User: What is the target?

Reply: It is a DUF2293 domain-containing protein from an unclassified Bartonella, possibly just one domain of it.

User: Here are the sequences.

Target: MTTKRNETHSKILTKLFPAIPFIDAEAIKEAVTAKHLRKFPPSIAIWLAAIAYIRHSYTDYDQLRDDGYDRDSALHFVRDSINETLTIWRSSRYLEDDEEQQLI

Starting nanobody: QVQLQESGGGLVQAGGSLRLSCAASGRTYDTDIMGWFRQAPGKEREFVAAVDFNTGYKYNADSVKGRFTISRDNAKNTVSLQMNSLKPEDTAVYYCAAFVHDDDSGDDTDYWGQGTQVTVSS

The predicted pose of the binder on its target:
Amino acid sequence: MTTKRNETHSKILTKLFPAIPFIDAEAIKEAVTAKHLRKFPPSIAIWLAAIAYIRHSYTDYDQLRDDGYDRDSALHFVRDSINETLTIWRSSRYLEDDEEQQLI
Amino acid sequence: QVQLQESGGGLVQAGGSLRLSCAASGRTYDTDIMGWFRQAPGKEREFVAAVDFNTGYKYNADSVKGRFTISRDNAKNTVSLQMNSLKPEDTAVYYCAAFVHDDDSGDDTDYWGQGTQVTVSS
Repeated sequence: MTTKRNETHSKILTKLFPAIPFIDAEAIKEAVTAKHLRKFPPSIAIWLAAIAYIRHSYTDYDQLRDDGYDRDSALHFVRDSINETLTIWRSSRYLEDDEEQQLI
Repeated sequence: QVQLQESGGGLVQAGGSLRLSCAASGRTYDTDIMGWFRQAPGKEREFVAAVDFNTGYKYNADSVKGRFTISRDNAKNTVSLQMNSLKPEDTAVYYCAAFVHDDDSGDDTDYWGQGTQVTVSS
């Protein structure tokens, strides 16, 4: 069971982020095993884990929160940084403007 | 500590519409995702739709895509599920869920409502 889901996660991750570094891919594959993410379809779980990972690893989000910014403000400031990482990974998907919510 | 209260369930004829609402109260500031899951008799609970508060993304299960729309109401403590073109196979108990990450402890916690019955007759 877990091997089949892990294989599915790996296929989805590679397809979604063709240029993702090995270290980042391994971190996301670990993060996606979180109990709450197992309740979601695998493609959604991978996206959720990837965005959270980028937010904490490749942006100033945590520093902004430590500096007293609330979540909405910190997210506003780092949206472009998240999209820069997605571009480097050659992602087929990006974060959109708050006024246009995306559907998967 | 998040409390969830669903409303809007009921009996409806096939092709009809229902709107479910979920009011969240308590410590809602750290909620990452809110959404809807459903469970039909003899089946496992399955994902229906969600909104990710960290990105604004909305997600739908393939089986409801184009028919169900999740939204966050103006009050921001309420999520709603507009269900159109209902089919008998949509009959289930619908559960609101909230997924919370506690930055202090690093723990992830999910909260669930008690469920609301949706019955679609042919």

Where is the site?

Reply: It spans the target's H36, K39 and F40, a hydrophobic helical face with I44, W47 and L48, helical residues from R65 to I82, and a loop from R93 onward. Numbering is sequential along each chain, not by an antibody scheme. All structures and binding changes here are computed, and none is confirmed by measurement.

User: The binder's D108, in CDR3, rests against target H36. What happens to binding in the D108->G variant?

Reply: It likely goes down. Glycine hardly reaches H36, the pose shifts, and the binder's CDR2 loses packing on target W47, L75 and L95. A side chain here may help steady the whole binder. The starting nanobody remains the parent sequence.

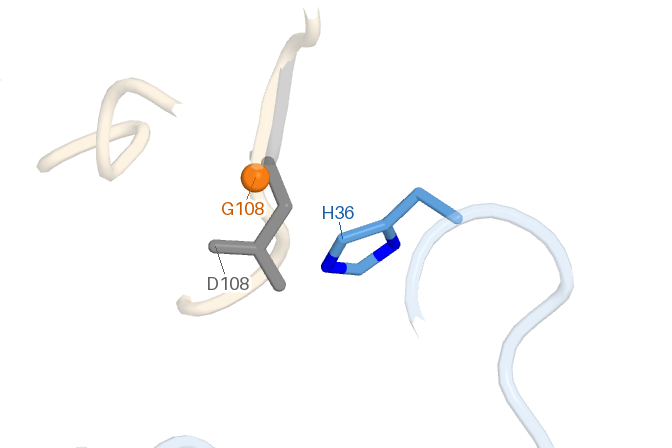
D108->G near target H36, with the old binder laid onto the new pose, the old side chain gray, the new one orange and target residues blue. Throughout, dashed lines are the polar contacts of just the one model drawn; the text goes by what most predictions agree on, which may be fewer bonds.

User: The binder's T55, in CDR2, touches target L95, and D108 touches H36. What is your verdict on T55->W + D108->Y: a help, a hindrance, or neither?

Reply: A predicted help, and this becomes the parent sequence. W55 spreads across target I51, L75, R79, I82 and L95, Y108 stays on H36, and binder N54 gains a hydrogen bond to target R71. The large indole plausibly buries greasy surface that threonine cannot reach, though either mutation could contribute.

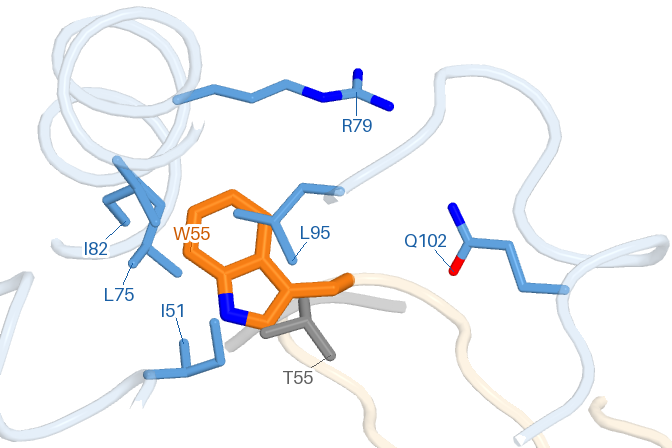
T55->W among target I51, L75, R79, I82 and L95.

User: In the binder's CDR2, D52 grazes target L48, and N54 bonds to R71 and touches L75. Y57 lies against target W47, L95 and Q102 and hydrogen-bonds to the loop's backbone. Is binding preserved, improved, or reduced following D52->T + N54->L + Y57->M?

Reply: Reduced, by prediction. T52 still grazes L48, L54 keeps only L75, and M57 touches L95 and Q101. Neither leucine nor methionine replaces the lost hydrogen bonds, which may outweigh new contacts nearby with target E100 and Q101.

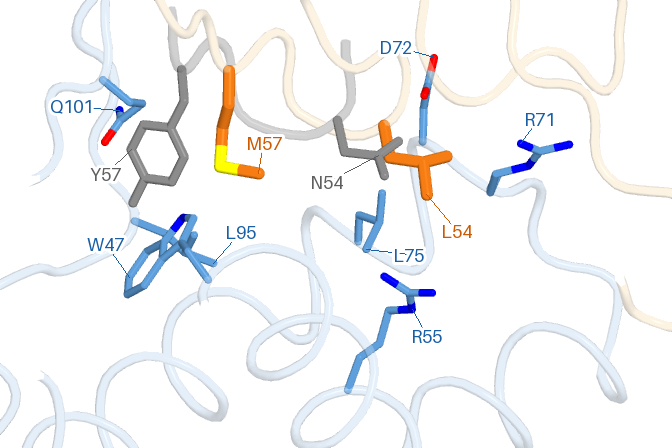
Y57->M and N54->L with target W47, R71, L75, L95 and Q101.

User: The binder's F99, in CDR3, sits against target H36, K39 and F40. If F99->Y were built, would it beat the parent sequence?

Reply: Probably not; it is predicted to fall short. Y99 keeps only F40, although binder D103 gains a hydrogen bond to target Y61. The added hydroxyl may leave the ring too long for its place.

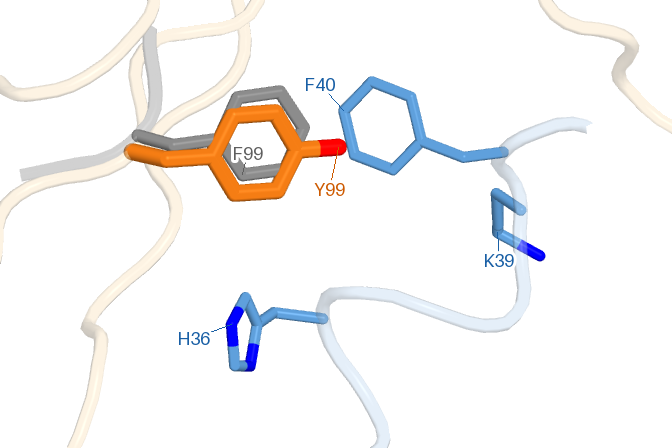
F99->Y beside target H36, K39 and F40.

User: Binder I33 touches target F40 and L48, Y57 holds W47 and the loop, and Y59 covers I44, W47, L48 and I104. True or false: I33->R + Y57->L + Y59->S binds less tightly than the parent sequence.

Reply: True, and the predicted loss is large. R33 loses F40, L57 packs without hydrogen bonds, and S59 gives up W47 and L48. Putting a charge on the hydrophobic face while removing aromatic cover probably suits it poorly, but the blame cannot be divided.

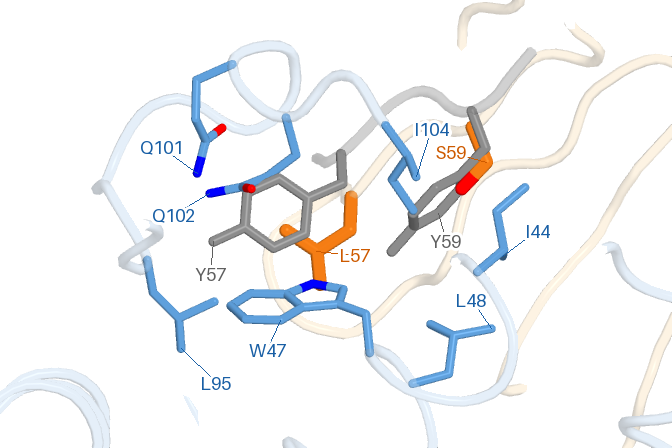
Y57->L and Y59->S with target I44, W47, L48, L95 and I104.

User: The binder's D110, in CDR3, forms a salt bridge with target K39. What does D110->A do to binding?

Reply: It likely stays put, so the parent sequence stands. A110 touches target H36 instead. Elsewhere, binder K58 pairs with target E100 and binder D107 reaches target A34 and K35, while the N54 bond to target R71 disappears. The bridge seems dispensable, or the gains offset it.

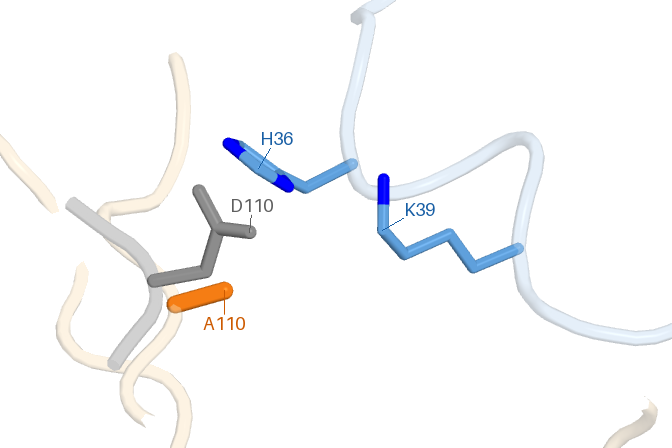
D110->A near target H36 and K39.

User: Binder D30 skims target R71, N54 bonds to it and touches L75, and D110 pairs with K39. Is D30->S + N54->S + D110->E a help, a hindrance, or neither?

Reply: A hindrance, in the model. E110 keeps the bridge, but S30 has no lasting contact and S54 scarcely reaches R71 or L75. Serine may be too short at 54, though that mutation is not isolated.

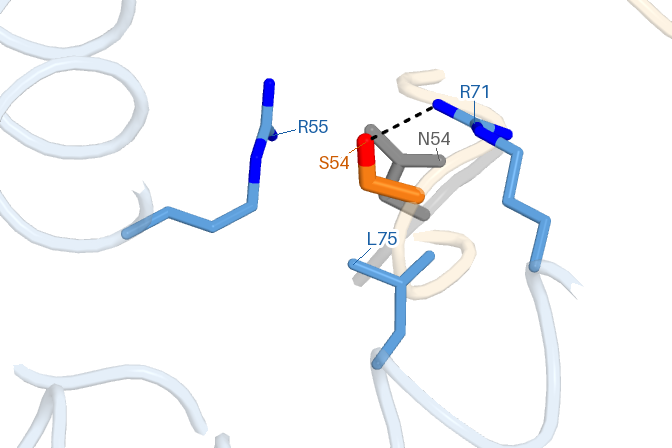
N54->S near target R55, R71 and L75.

User: Binder Y57 packs against target W47, L95 and Q102 and bonds to the loop's backbone. Does Y57->R preserve, improve, or reduce binding?

Reply: Predicted binding is preserved, and the parent sequence is unchanged. R57 retains W47 but loses the loop bonds and lies near the like charge of target R93. The contacts don't explain this tolerance, but tyrosine appears replaceable here.

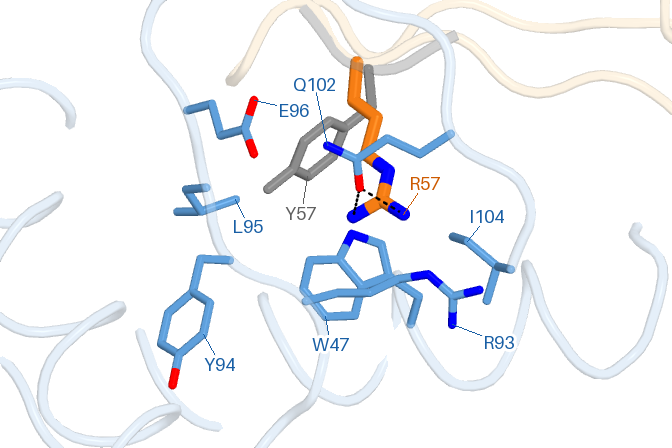
Y57->R with target W47, R93, Y94, L95 and Q102.

User: Binder Y57 holds that loop, Y59 covers target I44, W47, L48 and I104, and Y108 meets H36. Would Y57->F + Y59->R + Y108->I outdo the parent sequence?

Reply: Probably not; it is expected to fall far short. The pose shifts, F57 keeps only W47, and I108 stays on H36. R59 keeps only I44 and approaches target R93. Lost hydrophobic cover and charge repulsion are plausible causes.

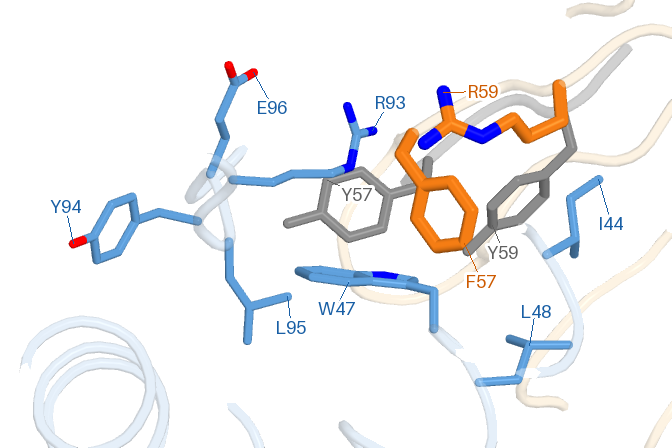
Y57->F and Y59->R with target I44, W47, L48 and R93.

User: Take binder Y59 alone, on that same hydrophobic face. True or false: Y59->I binds less tightly than the parent sequence.

Reply: True, according to the prediction. I59 touches target I44 and L103 but leaves W47 and L48. Binder Y57 trades its bonds to the Y94 and L95 backbone for one to W47. Hydrophobicity alone seems insufficient at 59; the broad ring probably matters.

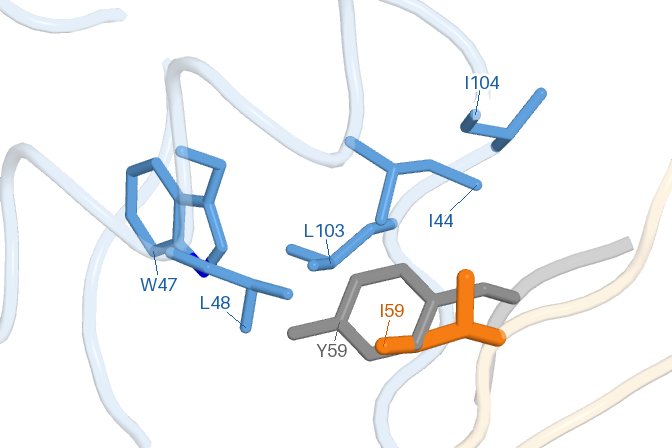
Y59->I with target I44, W47, L48, L103 and I104.

User: Binder A50 lightly touches target F40, Y57 holds W47 and the loop, and K58 skims E99 and Q102 to I104. What happens to binding with A50->Y + Y57->R + K58->Q?

Reply: It likely goes down. Y50 reaches target I44, R57 pairs with E96, and Q58 has no stable partner. The pose shifts, pulling binder I33 off target F40 and binder Y59 off target W47. Since Y57->R alone is tolerated, crowding by Y50 is a reasonable suspect, though Q58 may contribute.

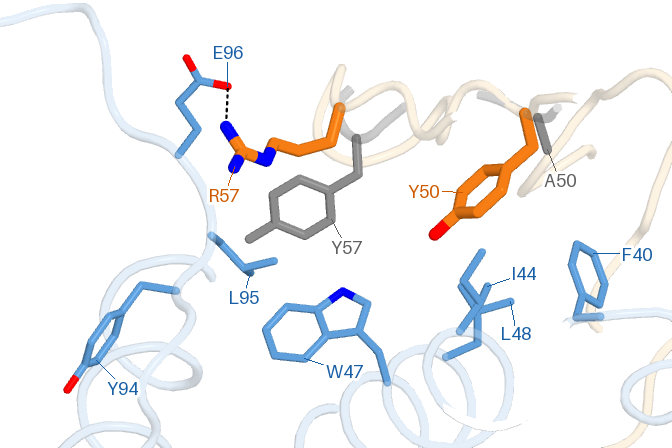
Y57->R and A50->Y with target F40, I44, W47 and E96.

User: Back to binder D110 and its bridge to target K39. How do you judge D110->Y: help, hindrance, or neither?

Reply: A predicted hindrance. Y110 lies against H36 and K39 without the charge pairing. Alanine loses that pairing too and is tolerated, so the ring's bulk is the likelier problem.

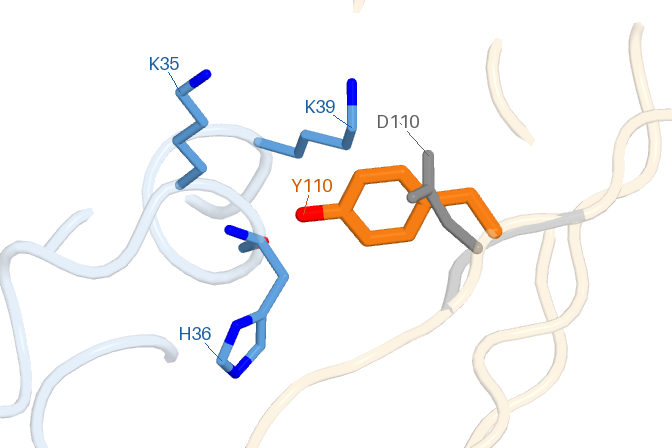
D110->Y beside target K35, H36 and K39.

User: Binder Y57 holds target W47 and the loop, K58 only brushes that loop, and D103 pairs with target R65. Is binding preserved, improved, or reduced after Y57->Q + K58->I + D103->R?

Reply: Improved, in the prediction, making this the parent sequence. Q57 hydrogen-bonds to target W47 and the Y94 backbone and touches L95 and Q101, while I58 rests on Q102. R103 bridges to target D66 and lies along R65 despite their like charges. Glutamine's amide seems suited to the loop, and arginine can reach the acid beside R65, but no single mutation can take the credit.

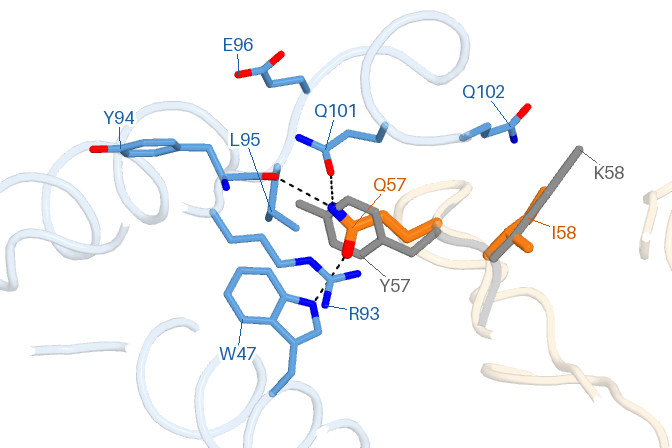
Y57->Q and K58->I with target W47, Y94, L95, Q101 and Q102.

User: Binder I58 now rests on target Q102. Would an I58->W variant beat the parent sequence?

Reply: Probably not; they are predicted to be even, so I58 stays. W58 lies along target D98, E99 and E100, with backbone hydrogen bonds to E99 and Q101. Extra contact with this polar, probably mobile stretch seems to be worth little.

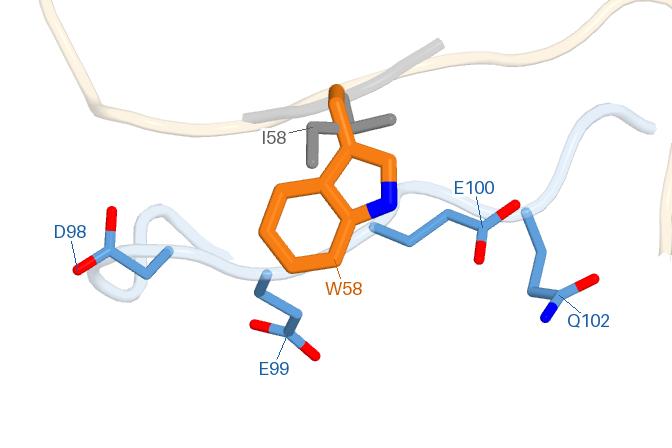
I58->W with target D98, E99, E100 and Q102.

User: Binder W55 contacts target I51, L75, R79, I82 and L95. True or false: W55->M binds less tightly than the parent sequence.

Reply: True, it is modelled as weaker. M55 keeps the hydrophobic partners and bonds to R79 through its backbone, but no longer packs against it. Binder Q57 also loses its bond to target W47. A thin, flexible chain probably fills this patch less well than an indole.

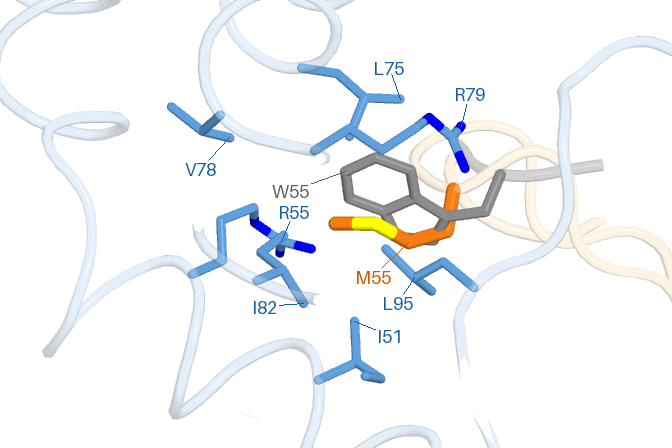
W55->M among target I51, L75, R79, I82 and L95.

User: Binder G56 grazes target D98 and Q102, Q57 bonds to W47 and the Y94 backbone, and Y108 meets H36. Where does binding go with G56->R + Q57->E + Y108->G?

Reply: It likely goes down. E57 keeps the W47 bond and pairs with target R93, but loses Y94. Neither R56 nor G108 holds a contact, and binder F37, N54 and Y59 each lose an interaction. The result echoes the earlier glycine at 108, though the other mutations may share the blame.

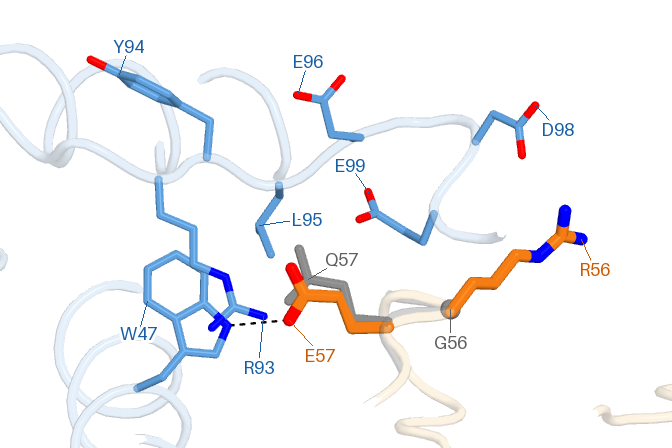
Q57->E and G56->R with target W47, R93, Y94, L95 and D98.

User: The binder's D32, in CDR1, forms a salt bridge with target R71. Is D32->Y a help, a hindrance, or neither?

Reply: A help, as computed, and it joins the parent sequence. Y32 only grazes target H36 and R71, and both the bridge and binder N54's bond to R71 disappear. Binder D110 settles against target K39, but the contacts don't really explain the gain.

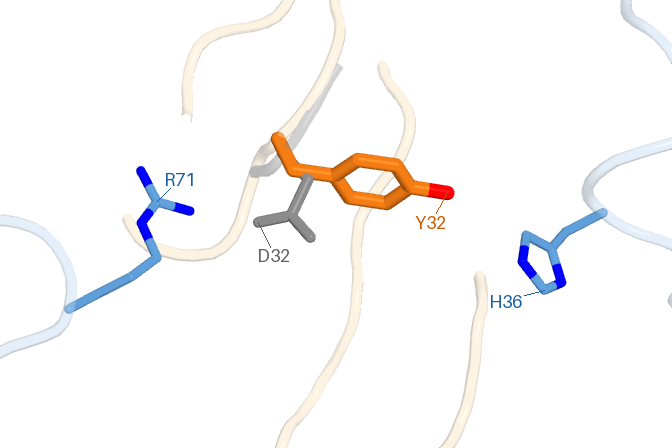
D32->Y near target H36 and R71.

User: Binder F99 now lies against target K39 and F40. Does F99->T leave binding preserved, improved, or reduced?

Reply: Preserved, by prediction, so F99 stays. T99 leaves F40 but touches H36 and hydrogen-bonds to K39, while binder D110 moves its packing from K39 to H36. A small polar residue can apparently compensate for the ring, where the longer tyrosine does not.

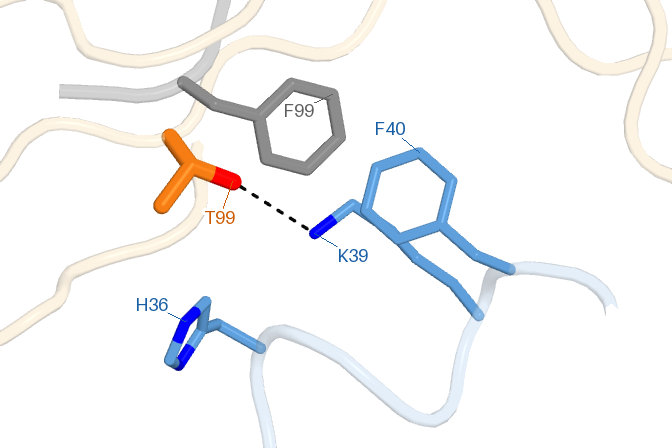
F99->T beside target H36, K39 and F40.

User: Binder D52 makes only slight contact with target L48. If D52->E were built, would it beat the parent sequence?

Reply: Probably not; it is predicted to fall well short. E52 still only grazes L48. Binder T31 loses its backbone bond to target R71, while N54 regains its own bond there. That exchange hardly explains so large a drop; perhaps aspartate helps shape the binder's loops.

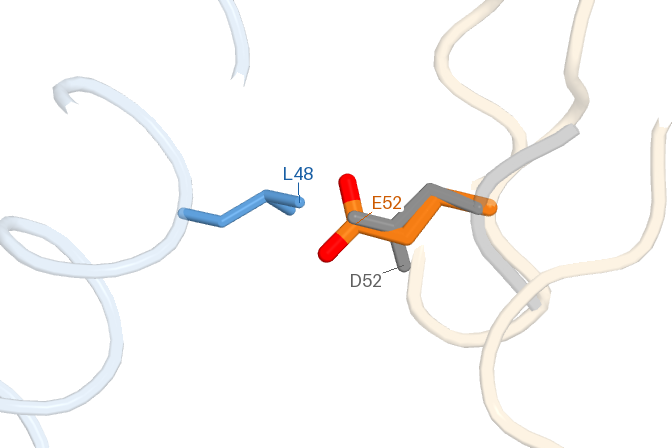
D52->E near target L48.

User: Which design is best overall?

Reply: The one carrying D32->Y + T55->W + Y57->Q + K58->I + D103->R + D108->Y. It is predicted to bind far better than the starting nanobody, with a confidently modelled interface.

Final sequence: QVQLQESGGGLVQAGGSLRLSCAASGRTYDTYIMGWFRQAPGKEREFVAAVDFNWGQIYNADSVKGRFTISRDNAKNTVSLQMNSLKPEDTAVYYCAAFVHDRDSGDYTDYWGQGTQVTVSS

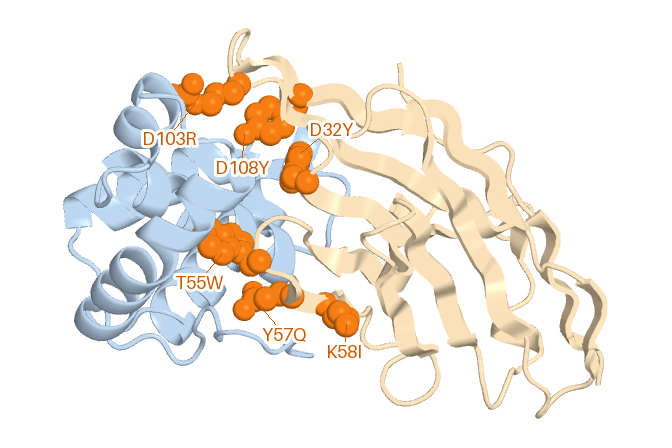
The final complex, with the target pale blue, the binder pale orange and side chains that differ from the start as orange spheres.

User: What does this target want from a binder?

Reply: The predictions favor broad aromatic cover of its hydrophobic surfaces: binder W55 on the patch around target I51, L75, I82 and L95, and binder Y59 across target I44, W47 and L48. Binder I33 and framework F47 cover target F40, while framework F37 and W112 meet target K39.

Around that core, they favor tyrosine at binder 32 and a side chain at 108 that reaches target H36. As a group, they favor hydrogen-bonding Q57, I58 against the loop, and R103, which ends up paired with target D62 and D66. Binder 58 also accepts tryptophan, 99 accepts phenylalanine or threonine, and 110 accepts aspartate or alanine.

They argue against smaller or non-aromatic residues at binder 55 and 59, glycine at 108, tyrosine at 99 or 110, and lengthening D52 to glutamate, even though that residue hardly touches the target.